# An antibody Fv against a pyruvate/ketoisovalerate oxidoreductase domain

An arginine stands out from a helix beside a glycine-rich loop on the target, a pyruvate/ketoisovalerate oxidoreductase catalytic domain-containing protein. All structures and binding outcomes here are computed, not measured.

Target sequence: MMNKNCLLCGVGGQGVVLASKLIAYAAMDKGMDVRTSETIGMAQRGGSVVSHVRMGTKIHSPMIPKGCADVIMAFEPAEAVRCLPYLKEGGVAVVNQKAVQPVTATLGGGGYDGEAMIAYLKKHVHQLYVIDGEAICQKAGSPKVLNVALLGVALGSKVLDIQMEDMKAELARRVKPRFAKMNVLALELGAAAVQSRDYKER

Starting Fv: VH: EVQLQQSGAELARPGASVKLSCKASGYTFTSYITQWVKQRPGQGLEWIGAINPKNGETRYIQNFKGKATLTADKSSSTAYMQLSSLASEDSAVYYCARIDVKYPFIGLDYWGQGTSVTVSS VL: DIVMTQSPASLSMAIGEKVTIRCITSTDVIFVLNWYQQKPGEPPKLLISEATKRQPGVPSRFSSSGYGTDFVFTIENMLSEDVADYYCLQHYKAPFTFGGGTKLEIK

Predicted complex (target, then binder):
Amino acid sequence: MMNKNCLLCGVGGQGVVLASKLIAYAAMDKGMDVRTSETIGMAQRGGSVVSHVRMGTKIHSPMIPKGCADVIMAFEPAEAVRCLPYLKEGGVAVVNQKAVQPVTATLGGGGYDGEAMIAYLKKHVHQLYVIDGEAICQKAGSPKVLNVALLGVALGSKVLDIQMEDMKAELARRVKPRFAKMNVLALELGAAAVQSRDYKER
Amino acid sequence: EVQLQQSGAELARPGASVKLSCKASGYTFTSYITQWVKQRPGQGLEWIGAINPKNGETRYIQNFKGKATLTADKSSSTAYMQLSSLASEDSAVYYCARIDVKYPFIGLDYWGQGTSVTVSS
Amino acid sequence: DIVMTQSPASLSMAIGEKVTIRCITSTDVIFVLNWYQQKPGEPPKLLISEATKRQPGVPSRFSSSGYGTDFVFTIENMLSEDVADYYCLQHYKAPFTFGGGTKLEIK
């Protein structure tokens, strides 16, 4: 069993912590050793959320060392760039295309918008999946399933040792029954987005 | 061939106003945000603010709100900064510079030669 | 506002020696940090953008590293023409802020 390091990043309210818990639960259900940690405020005062999930055997620390993440799951493109030093050579990045940026960044002073950050990622990440999370959430019926949509993309990339059926079982246990169908649909739509495109970026 | 040509030195009395100009050539003026920077004699660099000449939007550091007024004239490819209610602390060299709207990560890549403002009684 | 702590404030070096200048930011600016050289009577000249990218025409003895909050600018094999003031700049978030500067002189 190979150890896997998954780093999740975004801003508050995007479901970063819940997504990391779902990964952790699914890995524990498969008998893996799992360590997690959250760090808040790494990117910006009061908004940035980073979650570390390490899975496998004999995990001694909850924090992923720089250059050691097998996958970065970014809910926001600037947060992907911020966490890029964690990504290992040849690692996978799954990135929601929609930026959460203050309007003031656009007056030529921020050096930042979502398109610019995605352009930077395309230059520096060889296995990059840029996802229209808004479109997936609309098809699934709620903006609140963005986290599950991105999780579907990560599972579809095969970078993690967690199968779609493992995650569907976890969703059935953890999500209220009336929301189960929309979460399963979001997961499936995310995974399908990977399989319908060539993700060799550059 | 990219140039930002600034107006000549200004000598002013306390309480007066001056209007500095920055004429752009060798690039599309409306594709860049014009920046303004202050440098007092023998001291470091202080960002004043910026103007988007395409739509006239401005941003100022708090200390320069009410002190500086930024405008731009698209037809002449010229940015302006008016400094009002001049005091001795306004004596400095003032630079204009640009940032690419399309790829802002380069930052302030080309600068004007600077305009010296001296406020004396 | 993002506070820029640049060190040292002044530095005397012999020709051929290695120059090292640090810039510490109070908050994370990712890679959006520039280095400038300014000679007397001249505007600042951009040497390095995006933390590490040397601009066209800048000699290879100039380099910079860093990401986030800690940045280091280096001149290998100092030459007499490198005598100048050096500044870091963050332009990640307005207001844009400069480091306090480093005056580099020949020993």

Binder residues are marked HC (heavy chain) or LC (light chain), and unmarked residues are the target's. Numbering is sequential along each chain.

At the start, Arg82 forms a salt bridge with LC Asp28 and a hydrogen bond with LC Tyr92. LC Ile30, LC Phe31, LC Tyr67 and HC Phe105 lie against the target's helices, while HC Ile33 and HC Arg59 meet Leu107 in the loop. Each trial modifies the reference, meaning the best design so far.

## The Leu107 loop and its neighbours

In trial 1, HC N52L is predicted to enhance affinity over the starting design. The asparagine in CDR-H2 only grazes Leu107, whereas leucine packs against it, and HC Glu57 gains contact there too. Nonpolar cover probably suits this hydrophobic target side chain. The substitution is kept.

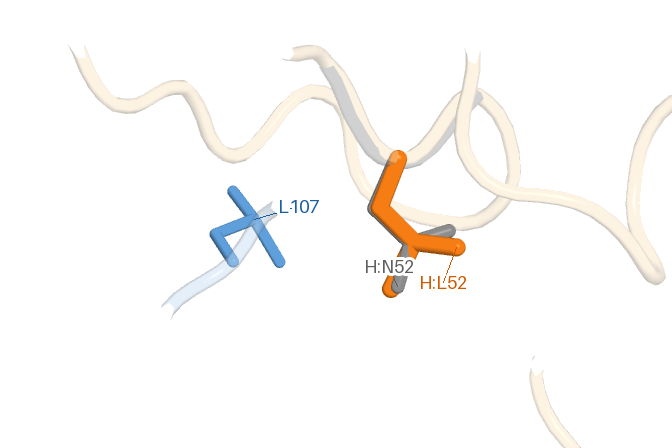
HC N52L beside Leu107, with the old binder overlaid on the new pose, the old side chain gray, the new one orange and the target blue. Here and below, any dashes link polar atoms that lie close in one sampled model; a bond that most other predictions lack is treated as absent in the text.

With HC P104R + LC Y92R introduced in trial 2, predicted affinity falls. In the reference, HC Pro104 rests on Tyr112 and LC Tyr92 hydrogen-bonds to Arg82. The variant cannot be placed reliably, so repulsion from Arg82 is only a possibility. Neither substitution is kept.

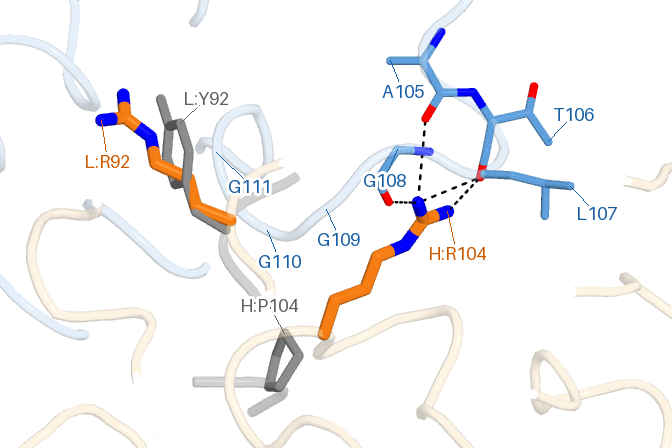
HC P104R + LC Y92R with the target loop from Ala105 to Gly111.

In trial 3, LC I30S + LC V32F seems highly unfavorable to modelled binding. Beforehand, LC Ile30 contacts Arg82 and Met117, and LC Val32 contacts Tyr112. The new pose is too uncertain to distinguish lost packing from crowding, and the reference stands.

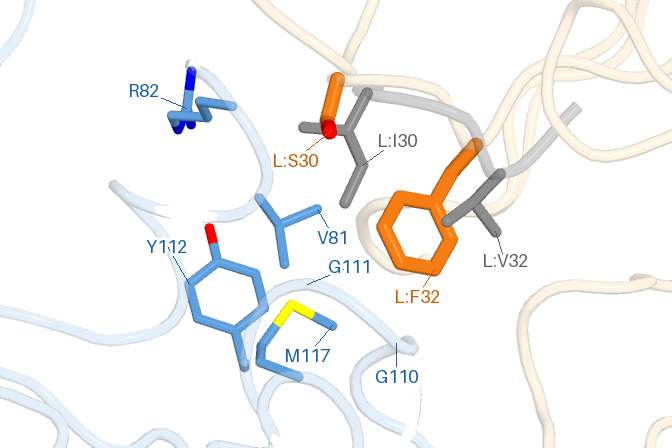
LC I30S + LC V32F near Val81, Arg82, Tyr112 and Met117.

Incorporating HC Y103K + LC V32I in trial 4 is expected to boost affinity greatly. HC Tyr103 touches Lys123, while its replacement has no stable partner. At LC 32, contact moves from Tyr112 to Gly110, and LC Ile30 leaves Met117. Isoleucine may fit the glycine loop more snugly, but neither substitution can be credited alone. Both enter the reference.

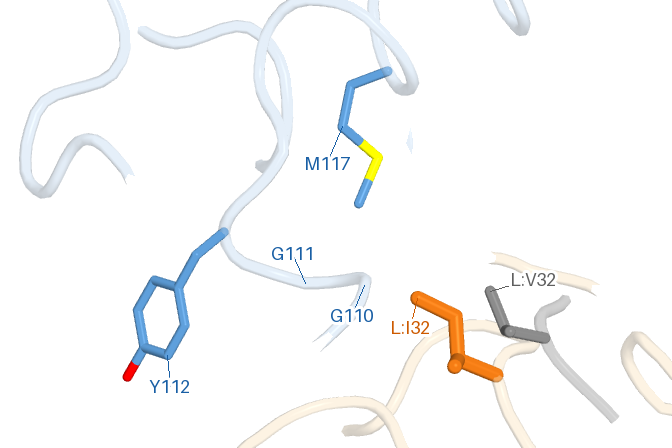
LC V32I with Gly110, Gly111, Tyr112 and Met117.

## The helical face and Arg82

When trial 5 introduces HC T58S + HC F105R, computed binding is greatly weakened. HC 58 skims Leu107 either way. HC Phe105 covers Gly110, Ala116, Met117 and Tyr120, of which arginine retains only Ala116. It gains a salt bridge to Asp113, but the bridge from LC Asp28 to Arg82 disappears. The new charge pair apparently cannot repay these losses, and both substitutions are dropped.

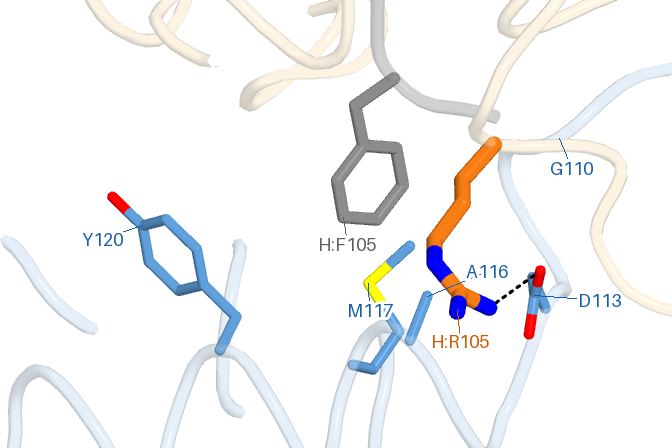
HC F105R with Gly110, Asp113, Ala116, Met117 and Tyr120.

In trial 6, LC Y92T is predicted to reduce affinity relative to the reference and is not kept. Threonine preserves the main-chain hydrogen bond to Gly111 but loses the packing there, along with the hydrogen bonds to Gly110 and Arg82. Its hydroxyl probably sits too close to the backbone to reach the arginine.

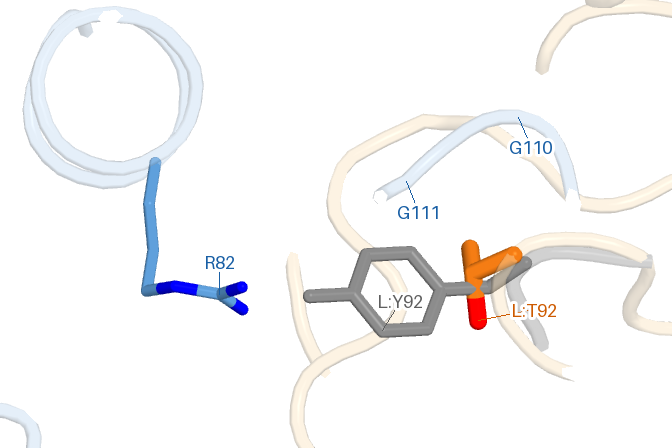
LC Y92T with Arg82, Gly110 and Gly111.

## The heavy-chain periphery

With HC T58L introduced in trial 7, predicted affinity holds steady. Leucine, like threonine, only brushes Leu107, so its extra nonpolar surface probably goes unused. A new contact between LC Thr27 and Gln44 brings no evident benefit, and the reference is unchanged.

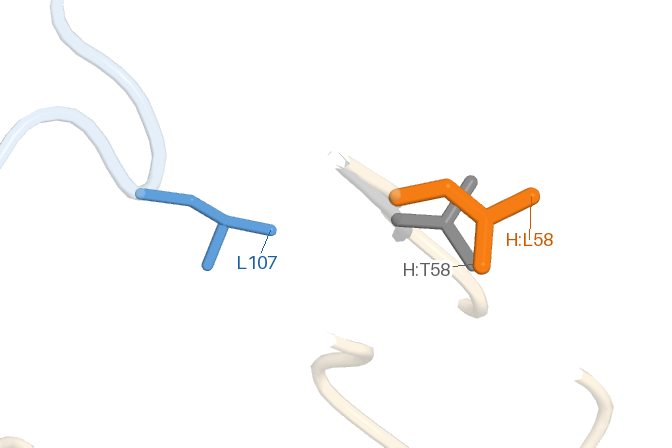
HC T58L beside Leu107.

In trial 8, HC I99Q appears favorable to modelled binding and is carried forward. Neither side chain at this CDR-H3 position makes lasting contact with the target, and HC Phe105 loses touch with Gly110. The contacts do not explain the gain.

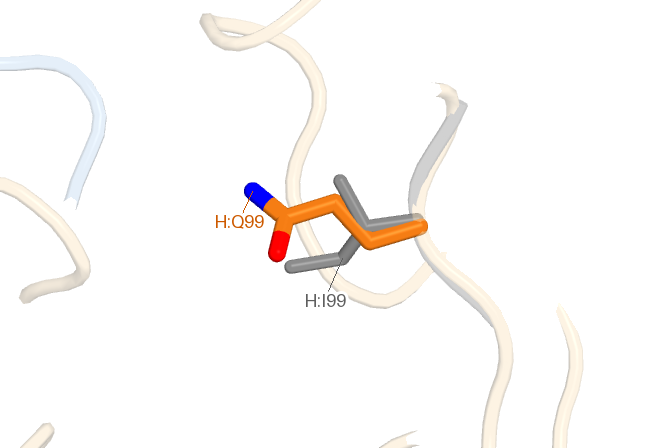
HC I99Q, with no target residue near enough to draw.

Incorporating HC I51L in trial 9 is not expected to alter affinity appreciably. Both isomers sit at the fringe of Leu107, and HC Val101 loses its contact with Thr106 at little apparent cost. Isoleucine stays.

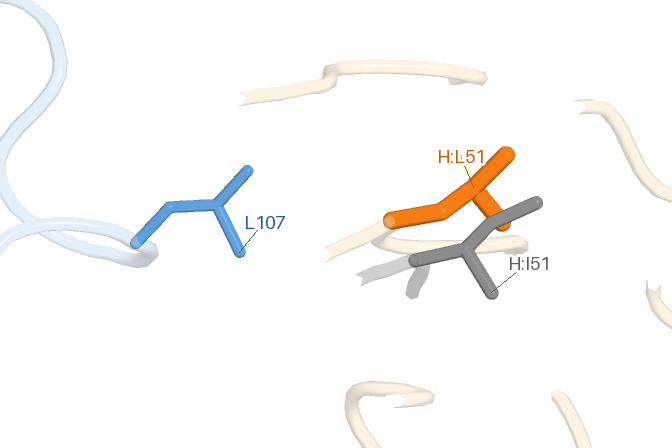
HC I51L beside Leu107.

## CDR-H3 and CDR-L1 against the helices

When trial 10 introduces HC P104H + LC D28E, predicted binding is much weaker. The proline lies against Asp113 and Ala116, whereas histidine meets Gly109. Glutamate still touches Arg82 but lacks the aspartate's salt bridge and backbone hydrogen bond, suggesting that length matters as well as charge. Either change could be responsible, and neither is kept.

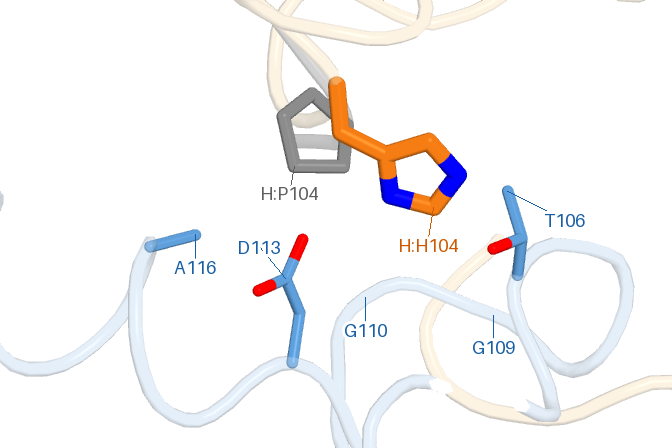
HC P104H with Thr106, Gly109, Gly110, Asp113 and Ala116.

In trial 11, HC F105L is predicted to reduce affinity sharply. Leucine holds Ala116 and Met117 and picks up Gly110, but no longer reaches Tyr120. LC Tyr67 gains Tyr120 while leaving Arg82, and HC Val101 and HC Pro104 also lose packing. Hydrophobicity alone seems insufficient without the ring's breadth, and phenylalanine stays.

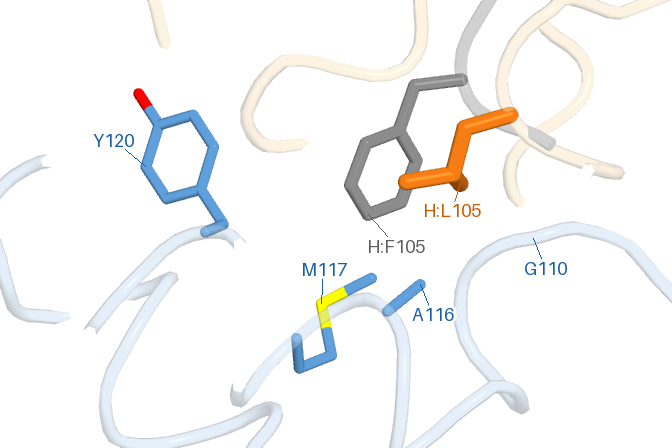
HC F105L with Gly110, Ala116, Met117 and Tyr120.

With LC I32F introduced in trial 12, computed affinity falls steeply. Isoleucine contacts Gly110, and phenylalanine adds Gly111 and Met117. These added contacts do not account for the drop, though the rigid ring may be too bulky beside the loop. The reference stands.

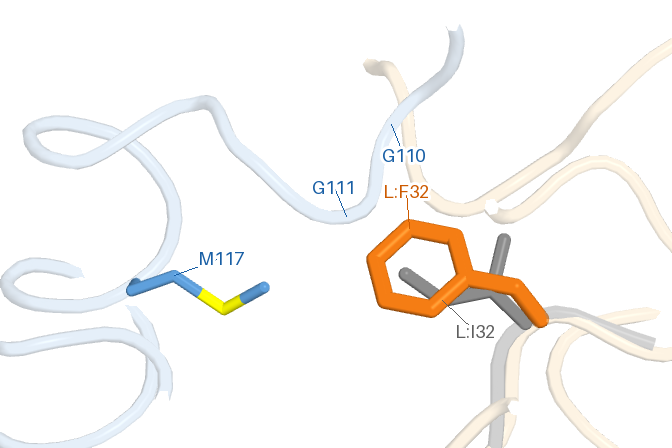
LC I32F with Gly110, Gly111 and Met117.

In trial 13, LC I30S + LC Y92F looks strongly unfavorable to predicted binding and is discarded. Serine gives up the isoleucine's packing against Val81 and Arg82. Phenylalanine keeps the tyrosine's main-chain bonds to Gly110 and Gly111 but has no hydroxyl for Arg82. LC Asp28 also loses its backbone hydrogen bond to Arg82, and HC Pro104 leaves Asp113 and Ala116. Both substitutions plausibly loosen the hold on the arginine, in unknown shares.

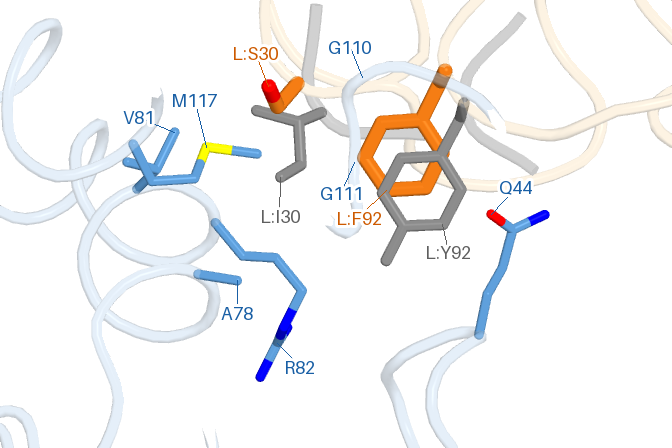
LC I30S + LC Y92F with target residues including Val81, Arg82, Gly110 and Gly111.

Incorporating LC F31L in trial 14 is expected to reduce affinity. Phenylalanine spans Val81 and Tyr120, whereas leucine reaches only Tyr120. The ring probably serves to bridge the two helices, and it is retained.

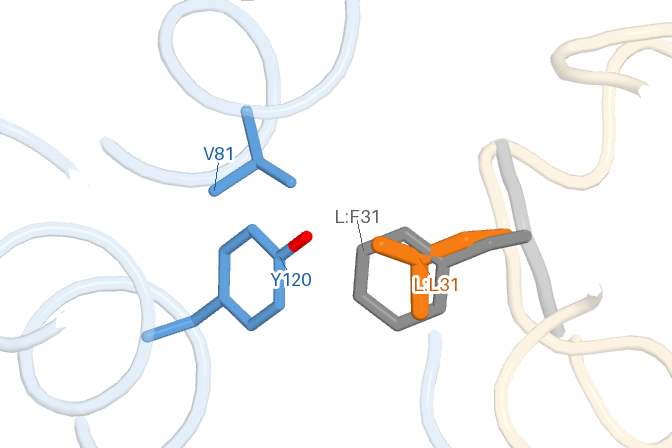
LC F31L with Val81 and Tyr120.

## Along the glycine-rich loop

When trial 15 introduces LC V29F + LC I32A, modelled binding is severely weakened. In the reference, LC Val29 hardly meets Arg82 and LC Ile32 rests on Gly110. Redistributing bulk might distort CDR-L1, but the variant has no dependable pose to show this. Neither substitution is kept.

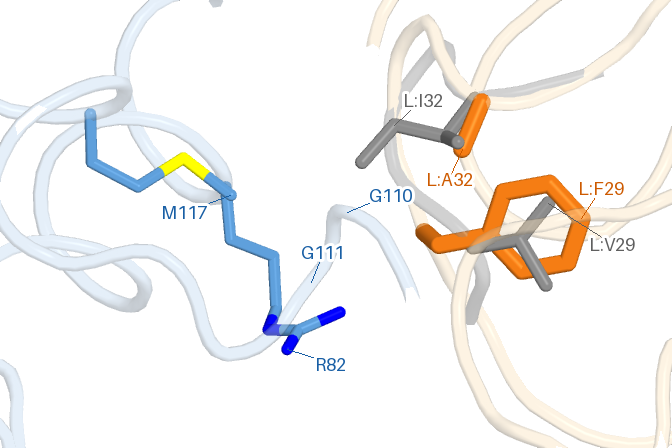
LC V29F + LC I32A overlaid on the earlier design's pose, with Arg82, Gly110, Gly111 and Met117.

In trial 16, LC F96Y is predicted to lower affinity compared with the reference and is dropped. Either ring lies on Gly109, while HC Phe105 gains Gly110 and LC Tyr67 loses Arg82. The added hydroxyl finds no hydrogen-bond partner on the target and may be costly to bury.

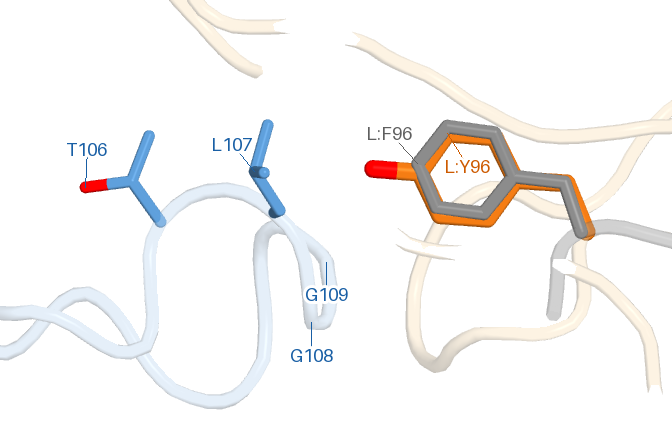
LC F96Y with Thr106, Leu107, Gly108 and Gly109.

With HC I51H introduced in trial 17, computed affinity stays about level. Histidine loses the isoleucine's marginal contact with Leu107, suggesting, as leucine does here, that this position contributes little to the interface. The reference is unchanged.

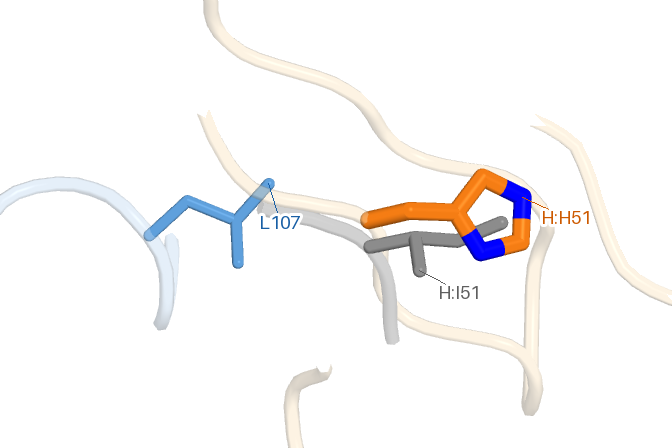
HC I51H beside Leu107.

## The whole interface

The best design carries HC N52L + HC I99Q + HC Y103K + LC V32I. It has a confidently modelled interface and is predicted to bind far better than the start.

Final Fv: VH: EVQLQQSGAELARPGASVKLSCKASGYTFTSYITQWVKQRPGQGLEWIGAILPKNGETRYIQNFKGKATLTADKSSSTAYMQLSSLASEDSAVYYCARQDVKKPFIGLDYWGQGTSVTVSS VL: DIVMTQSPASLSMAIGEKVTIRCITSTDVIFILNWYQQKPGEPPKLLISEATKRQPGVPSRFSSSGYGTDFVFTIENMLSEDVADYYCLQHYKAPFTFGGGTKLEIK

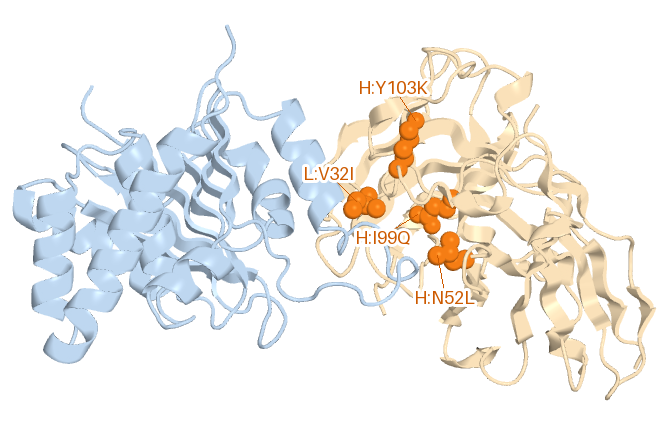
The final complex, with the target pale blue, the binder pale orange and side chains that differ from the start as orange spheres.

The predictions favor surrounding Arg82 with a short acid at LC 28, a branched hydrophobic side chain at LC 30 and tyrosine at LC 92, with framework LC Tyr67 alongside. The evidence for LC 28 and LC 30 comes only from paired substitutions. On the helical surface of Val81, Ala116, Met117 and Tyr120, they favor phenylalanine at LC 31 and HC 105.

Along the glycine loop, the favored design makes main-chain hydrogen bonds from LC His91, LC Tyr92 and LC Ala94, with LC Phe96 on Gly109 and the medium-sized LC Ile32 on Gly110. Near Leu107, leucine is preferred to asparagine at HC 52, although in the final model the packing there comes from HC Ile33, HC Glu57 and HC Arg59. Glutamine is favored at HC 99 for unclear reasons, while single substitutions at HC 51 and HC 58 change little.

The predictions argue against shrinking the aromatic residues on the helices, placing a ring at LC 32, adding a hydroxyl at LC 96, or giving up the polar bonds to Arg82.